# Editing a Minibinder Against an Alphaproteobacterial Transcriptional Repressor, One Variant at a Time

The target is a transcriptional repressor from Alphaproteobacteria, and the binder is a 64-residue minibinder.

Target sequence: MNLINLENASKKDLDIILNDCGWRQTKQRVVLLKTIFNGIDKHFSVNSIEQVLKDNGSFFSYTTLFENLNTLTDKGYLKRLTCDKRYFYDTNTSDHIHVFNEDENKIYDYEEYKIIHKDLPIPACLDLLKEYSLVINLKKK

Starting binder: MSRERRRRYRRLTPEELARNAVPLAEYVATDEDGNRYRARLSVTRDRDTGEPLGLATLDLEFIQ

Co-folded model of the target and the binder:
Amino acid sequence: MNLINLENASKKDLDIILNDCGWRQTKQRVVLLKTIFNGIDKHFSVNSIEQVLKDNGSFFSYTTLFENLNTLTDKGYLKRLTCDKRYFYDTNTSDHIHVFNEDENKIYDYEEYKIIHKDLPIPACLDLLKEYSLVINLKKK
Amino acid sequence: MSRERRRRYRRLTPEELARNAVPLAEYVATDEDGNRYRARLSVTRDRDTGEPLGLATLDLEFIQ
């Protein structure tokens, strides 16, 4: 699946997403979309993207940002995950396995996790993969 | 089962996920290095129909 990239987007490309979401093209909305969709598979929380936007000179209220992210999710541009009773967002909306490391407060794609760390003891029942997506919640300490 | 049915869990709040969670197993799991974990496996199912909502969770808590 190709990840959305708006880094060098034309007005037409931006208008597709803006119109789907019922948004006017404003500087803030363009910065938001370009910050989220730059062709990189990534996970973020409301707080983490808020900080990235602030560092780039764009200030959103938490409530406004949360509503915008959920609208993007409802329209299929983001996937929302619930780990440790918190929301995280993923620019890769395909079905894939996640590992949430509670000690680090960090979400990994499972395939990335296996490269960086040792594999985890996942049950051998492969029938779950036919009917379910898997999230692994890991607590080492 | 269609992709849409397997993705219903994505629209659930944390409260709804908890309400629809069905425990399947609790056991001790061991990785390749001999690290031991308490493992809790659950799935999400519609409370009224029993249909899979599409999320399985595996909670691994290190023991030793």

Every structure and every verdict on binding below is computed, read from predicted complexes and the confidence in their interfaces; nothing was measured.

## 1. L58Q

The L58Q variant looks like a better binder than the reference (the best design so far, here the starting one), according to the prediction. Position 58 is in the binder's third strand, where Leu58 packs on the target's Ile122, Pro123 and Ile136. Gln58 keeps the Pro123 contact, and its side chain gains a hydrogen bond to the backbone of Pro121. The strand's backbone pairing with Val135 and Asn137 is unchanged. A likely reason is that glutamine can satisfy a polar backbone group that leucine cannot. Elsewhere, the binder's Asp31 picks up a salt bridge with Lys118, while Arg7 loses one with Asp95. L58Q is carried forward as the new reference.

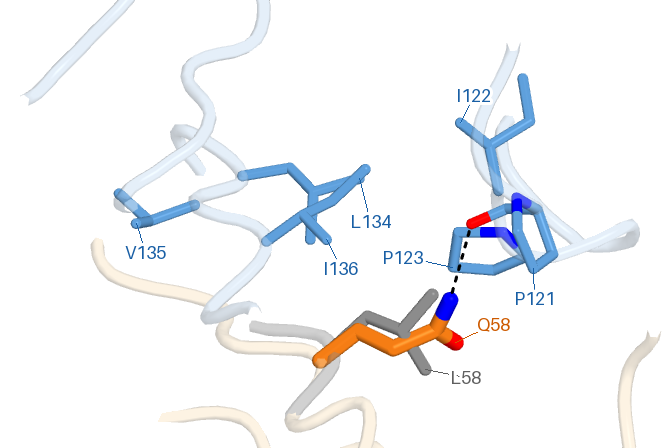
Close-up of L58Q, with the old side chain in gray, the new one in orange and target residues including Pro121, Pro123 and Ile136 in blue. These views use one predicted model apiece and draw its polar contacts as dashes; a bond that most other predictions lack is treated as absent in the text.

## 2. R10L

R10L against the reference: predicted to be about equivalent. Arg10 sits in the binder's first helix, and its listed contact is a hydrogen bond from its own backbone to the target's Arg80. Leu10 keeps that bond and adds packing on Thr73, Asp74 and Arg80. Nearby, Arg7 gains a salt bridge with Asp74 as Arg11 loses its own. The backbone bond does not depend on the arginine side chain, which may be why the swap costs so little. The reference stays as it was.

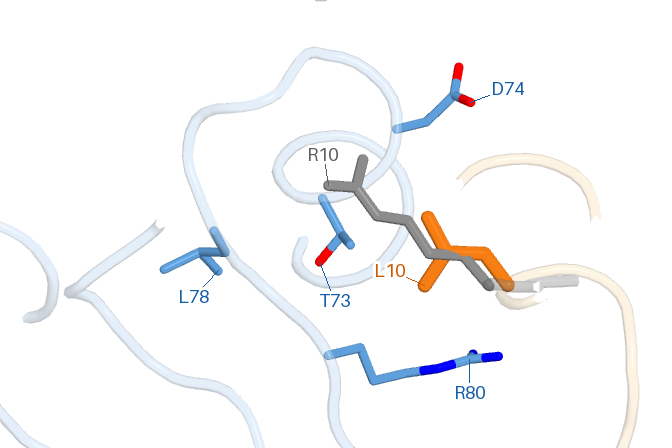
Close-up of R10L beside the target's Thr73, Asp74, Leu78 and Arg80.

## 3. N35M/R45H/E61A

Together, N35M, R45H and E61A are predicted to weaken binding severely. Asn35 and Arg45 are in the second strand, Glu61 in the third. In the reference, Asn35 only grazes the target's Lys118, Arg45 hydrogen-bonds to Tyr132, and Glu61 lightly touches Lys139. With all three changed, the model no longer places the binder with confidence, so there are no new contacts to read. E61A does remove a negative charge near a lysine, which may hurt, but the trio cannot be pulled apart. The reference is kept.

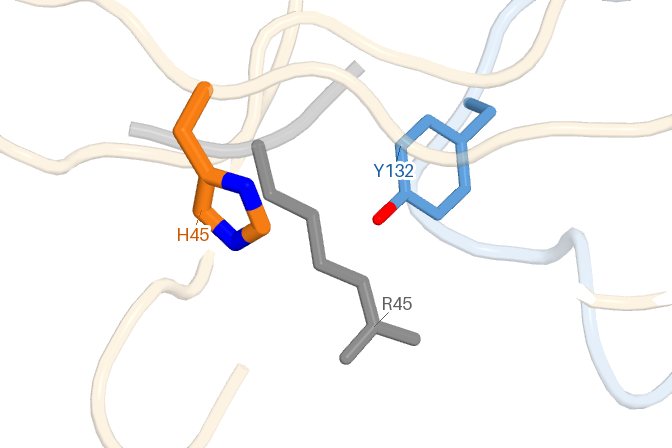
Close-up of R45H, laid onto the earlier design's pose, with the target's Tyr132.

## 4. A56W

The A56W variant looks like a much worse binder than the reference in the prediction. Ala56 lies in the third strand, packed on the target's Tyr132 and Leu134, with its backbone paired to Ser133 and Val135. With tryptophan here, no dependable placement of the binder emerges. Size is the plausible culprit: tryptophan is far bulkier than alanine, in a spot where the two chains already run close together. The mutation is dropped.

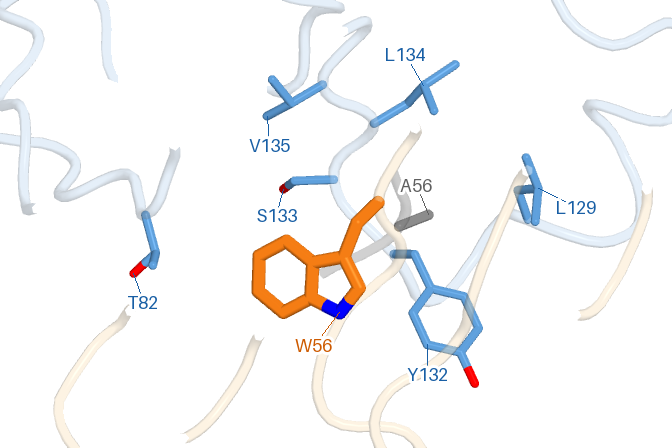
Close-up of A56W, laid onto the earlier design's pose, with target residues including Tyr132, Ser133 and Leu134.

## 5. R10L/T44I/Q64H

R10L, T44I and Q64H together, against the reference: predicted to be far worse. Arg10 is the helix residue from the second variant. Thr44, in the second strand, makes slight contact with the target's Tyr132, and Gln64, at the C-terminal end, has no lasting contact at all. The prediction loses its grip on the binder's position. Since R10L alone was roughly neutral, suspicion falls on the other two mutations or on the combination, but nothing here separates them. The reference does not change.

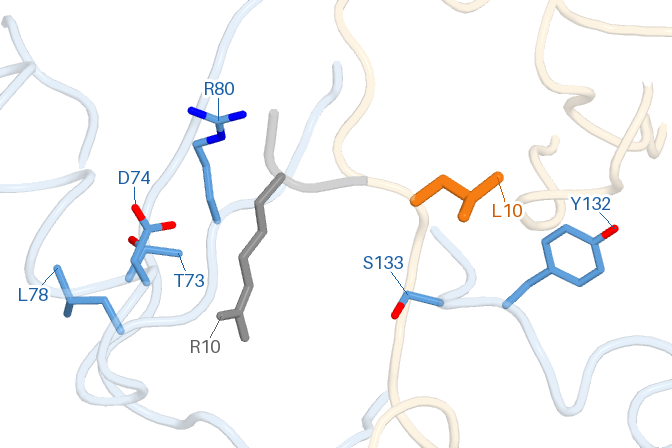
Close-up of R10L, laid onto the earlier design's pose, with target residues including Thr73, Asp74 and Arg80.

## 6. A56Y

A56Y is predicted to weaken binding by a wide margin. This is the third-strand alanine again, which touches the target's Tyr132 and Leu134 and pairs through its backbone with Ser133 and Val135. Tyrosine is smaller than tryptophan and carries a hydroxyl group, yet the model still finds no trustworthy pose. The result fits the same inference, that a large ring is too much for this position. The reference stands.

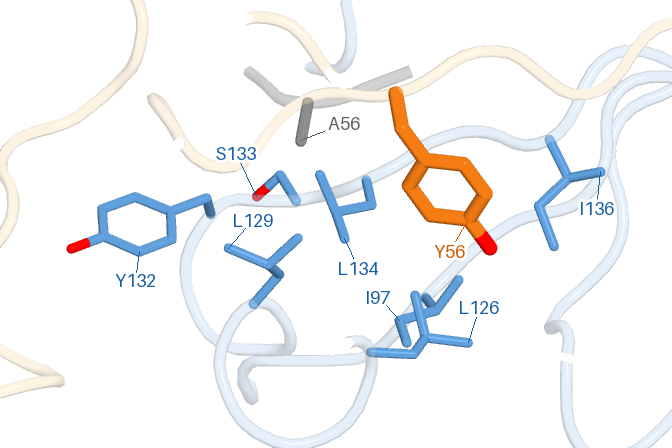
Close-up of A56Y with target residues including Leu129, Tyr132 and Leu134.

## 7. Y9E/T44V/F62E

The variant combining Y9E, T44V and F62E looks like a much worse binder than the reference, by prediction. Tyr9, in the first helix, skims the target's Leu81; Thr44 skims Tyr132; Phe62, near the end of the third strand, packs on Lys141. None of these contacts can be followed into the variant, because its pose is not reliable. Two aromatic rings are exchanged for charged side chains, and that loss of bulk may matter, but no single mutation can be blamed. The set is not kept.

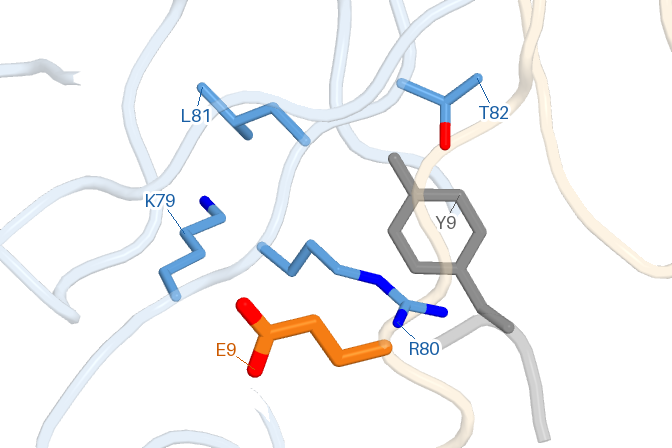
Close-up of Y9E, laid onto the earlier design's pose, with the target's Lys79, Arg80, Leu81 and Thr82.

## 8. R45N

R45N against the reference: predicted to be worse. In the second strand, Arg45 hydrogen-bonds to the target's Tyr132, and Asn45 does too, so that contact does not explain the drop. Asparagine is shorter and uncharged, and the missing positive charge may be part of the cost. Away from the mutation, Asp31 loses its salt bridge with Lys118 and Glu32 its packing there, while Leu24 gains packing on Leu128 and Phe62 gains contacts with Lys139 and Lys140. Arg45 remains.

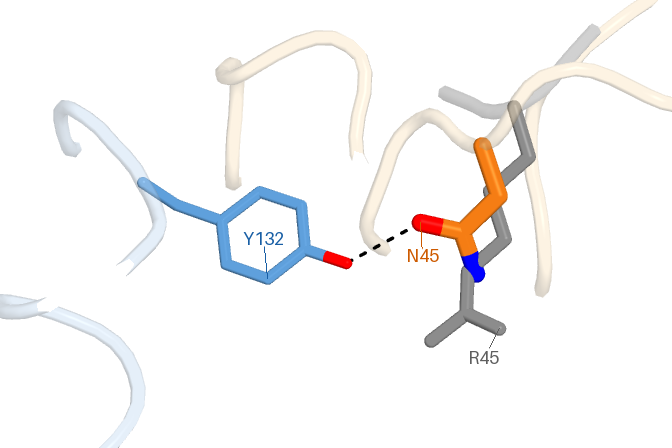
Close-up of R45N with the target's Tyr132.

## 9. R10S

R10S has no clear effect on predicted binding. The first-helix backbone keeps its hydrogen bond to the target's Arg80, and the small serine side chain packs against the same residue. Around Lys118, contacts trade places: Asp33 now packs there, while Asp31 loses its salt bridge and Glu32 its packing. As with leucine, the surviving backbone bond may explain why the choice of side chain matters little. The reference is unchanged.

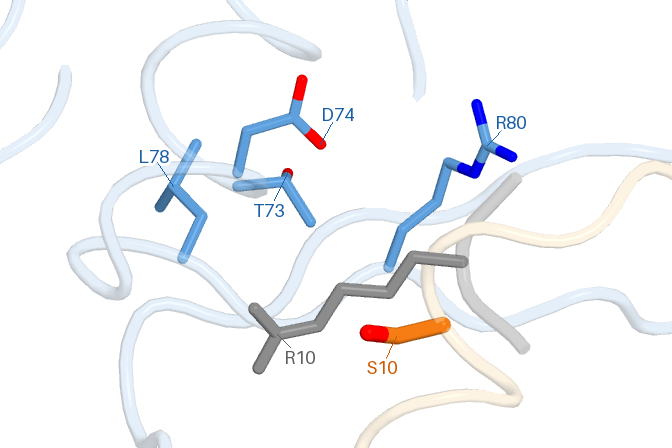
Close-up of R10S with the target's Thr73, Asp74, Leu78 and Arg80.

## 10. A56F

The A56F variant looks like a much worse binder than the reference in the prediction. This time the contacts can be read. Phe56 still packs on the target's Tyr132 and keeps both backbone pairings, with Ser133 and Val135, but the packing on Leu134 is gone. Elsewhere, Glu32 and Asp33 lose contacts with Lys118, and Leu60 loses Pro121. Phenylalanine's bulk may be disturbing the fit around the strand even though the pairing survives. Ala56 stays.

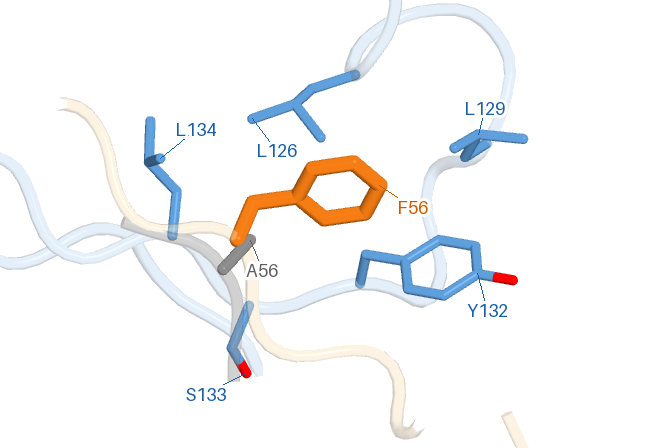
Close-up of A56F with target residues including Leu129, Tyr132 and Leu134.

## 11. R10E/A56S/D59R

R10E, A56S and D59R together, against the reference: predicted to be far worse. Arg10 offers its backbone bond to the target's Arg80, Ala56 packs on Tyr132 and Leu134, and Asp59, in the third strand, hydrogen-bonds to Asn137 and packs on Lys139. The variant has no pose firm enough to interpret. D59R puts a positive charge where a negative one sat against a lysine, so repulsion is a reasonable suspect, though not an isolated one. All three are set aside.

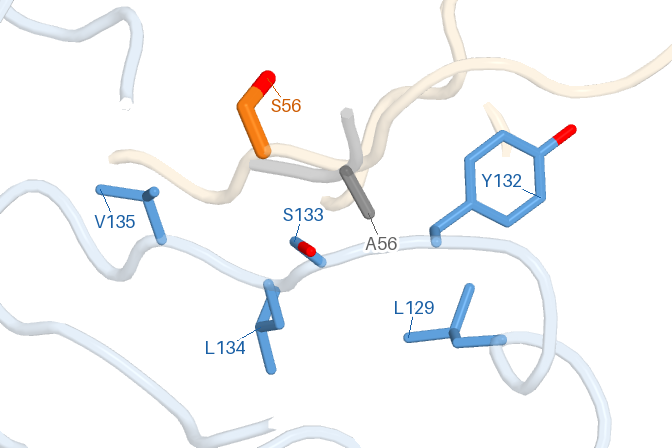
Close-up of A56S, laid onto the earlier design's pose, with target residues including Tyr132, Ser133 and Leu134.

## 12. R45L

R45L is predicted to weaken binding greatly. Arg45's hydrogen bond to the target's Tyr132 is beyond leucine, whose side chain is purely hydrocarbon, and the model settles on no credible pose. Asparagine, which kept the bond, was also predicted to be worse, but by less. Together the two suggest that this position favors a polar side chain, and arginine in particular. The reference is retained.

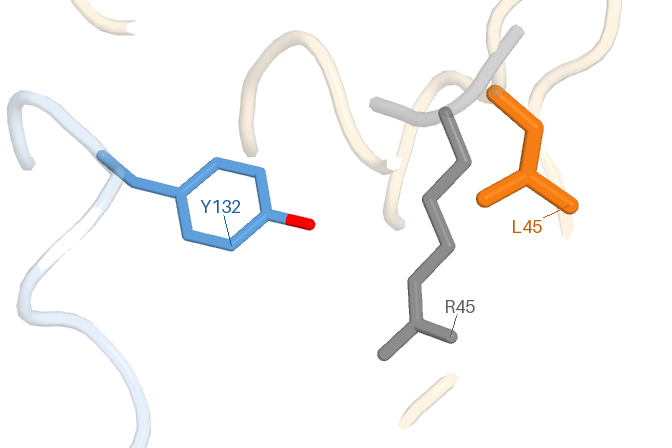
Close-up of R45L, laid onto the earlier design's pose, with the target's Tyr132.

## 13. L41V/L55S/D59P

The variant carrying L41V, L55S and D59P looks like a much worse binder than the reference, again by prediction. Leu41, in the second strand, packs on the target's Pro123. Leu55, in the third, has only light contacts, among them Thr82 and Tyr132. Asp59 bonds to Asn137 and packs on Lys139. The binder's placement becomes uncertain. Proline is poorly suited to the middle of a strand, which makes D59P a candidate cause, but the other two changes came with it. None is kept.

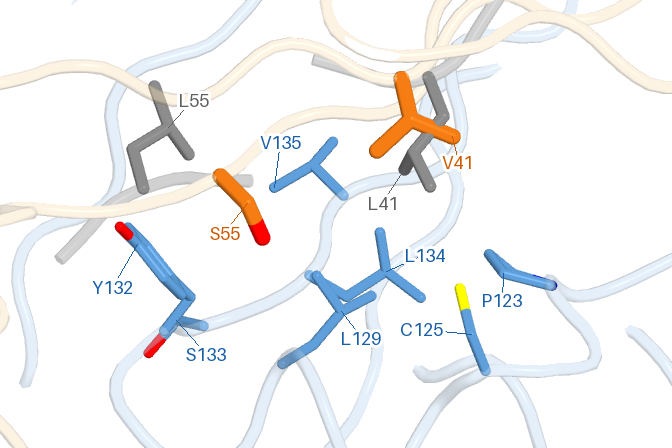
Close-up of L41V and L55S, laid onto the earlier design's pose, with target residues including Pro123, Leu129 and Tyr132.

## 14. M1Y

M1Y against the reference: predicted to be far worse. Met1, in the loop at the start of the binder, packs on the target's Glu131. Tyr1 finds no lasting contact, and the whole binder is modelled in a different pose. The loss of one contact does not explain so large a change, and the other contacts offer no clearer reason. Met1 is kept.

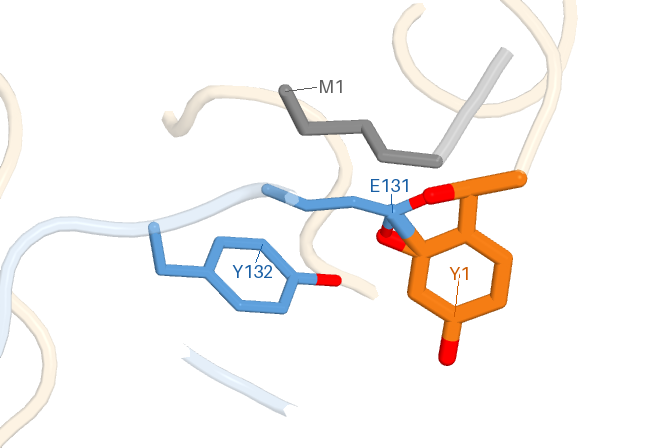
Close-up of M1Y, with the old binder laid onto the new pose, and the target's Glu131 and Tyr132.

## 15. R7Y

R7Y is predicted to weaken binding strongly. Arg7, in the first helix, makes slight contact with the target's Asp74; Tyr7 instead grazes Asp95 and Ser133. The pose shifts, and elsewhere Asp31 loses its salt bridge with Lys118 while Glu32 loses its packing there. Tyrosine has no positive charge to offer the acidic residues nearby, which may be part of the problem. The reference holds.

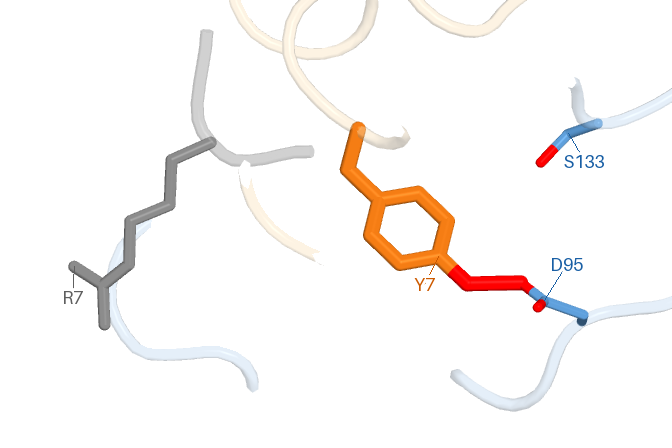
Close-up of R7Y, with the old binder laid onto the new pose, and the target's Asp95 and Ser133.

## 16. R10L/R11K/Q64H

The variant with R10L, R11K and Q64H looks like a better binder than the reference, as predicted. Leu10 packs on the target's Thr73 and Arg80 and keeps the backbone bond to Arg80. Lys11 gives up Arg11's salt bridge with Asp74 and merely grazes Arg80, while His64 lightly touches Lys141. Arg45 also loses its hydrogen bond to Tyr132. These contacts do not account for the gain, and since R10L alone was about neutral, the credit belongs to the set. All three mutations join L58Q in the new reference.

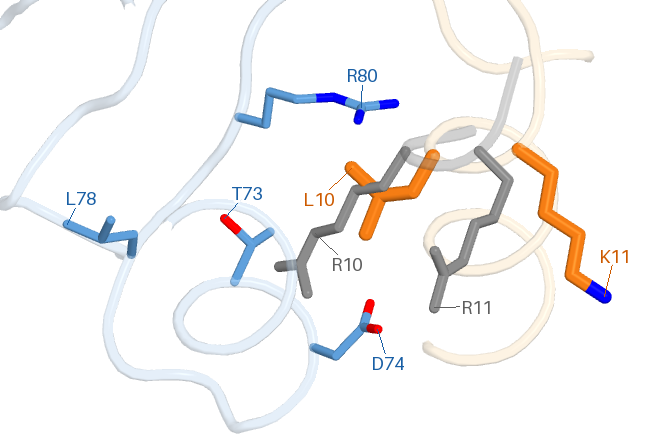
Close-up of R10L and R11K with the target's Thr73, Asp74, Leu78 and Arg80.

## 17. F62D

F62D against the reference: predicted to be far worse. Phe62, late in the third strand, packs on the target's Lys141. Aspartate could in principle attract a lysine, yet the model gives no pose worth trusting. Losing the broad aromatic surface may cost more than the new charge returns. Phe62 stays, and so does the reference.

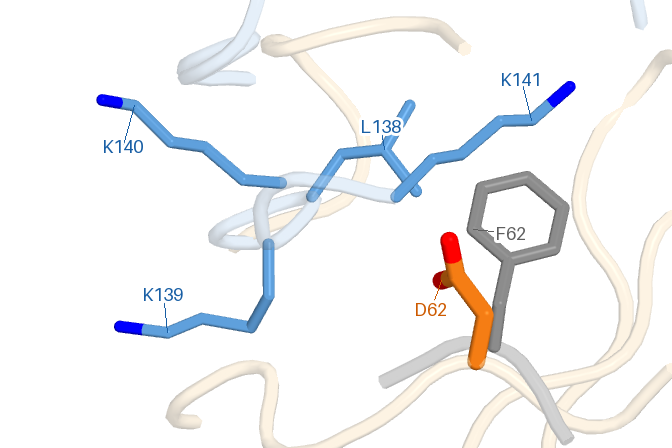
Close-up of F62D, laid onto the earlier design's pose, with the target's Leu138, Lys139, Lys140 and Lys141.

## The final design

The best design overall is the one from the sixteenth variant, carrying R10L, R11K, L58Q and Q64H. It is predicted to be far better than the starting binder, with a confidently modelled interface.

Final binder: MSRERRRRYLKLTPEELARNAVPLAEYVATDEDGNRYRARLSVTRDRDTGEPLGLATQDLEFIH

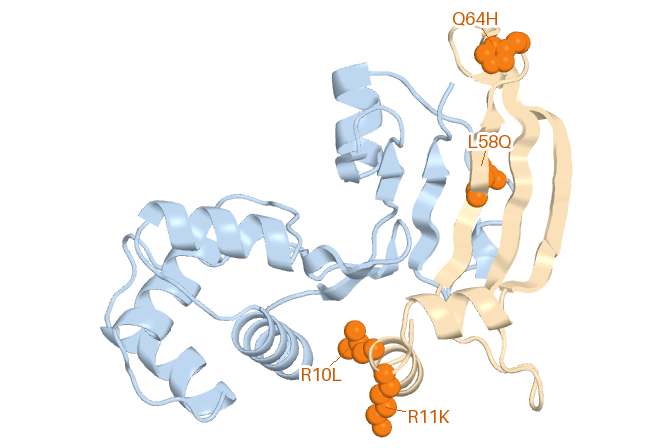
The whole final complex, with the target in pale blue, the binder in pale orange and the side chains that differ from the start as orange spheres.

## What this target wants from a binder

The predictions favor a binder whose third strand pairs with the target's stretch from Ser133 to Lys139. Within that strand, position 56 should stay small: tryptophan, tyrosine and phenylalanine each fared far worse on their own. Position 58 favors glutamine, which reaches the backbone of Pro121 while still packing on Pro123. Position 62 favors phenylalanine against Lys141; aspartate fared far worse alone, and glutamate did so in company. Asp59 suits Asn137 and Lys139, though both of its replacements were tested only within groups.

On the second strand, arginine is the safest choice at 45. Its hydrogen bond to Tyr132 is not essential, since the final design lacks it, but asparagine and leucine were both predicted to be worse. Thr44 is best left alone, with some doubt, as its hydrophobic replacements appeared only in groups that fared badly.

On the first helix, position 10 is forgiving: leucine and serine were each about neutral. Arg7 and, in the loop before the helix, Met1 are not, at least toward tyrosine. Acidic residues at 31 and 33 suit Lys118, although neither was mutated directly. Above all, the predictions advise against bulky rings at 56, acidic side chains at 62 and a hydrophobic residue at 45.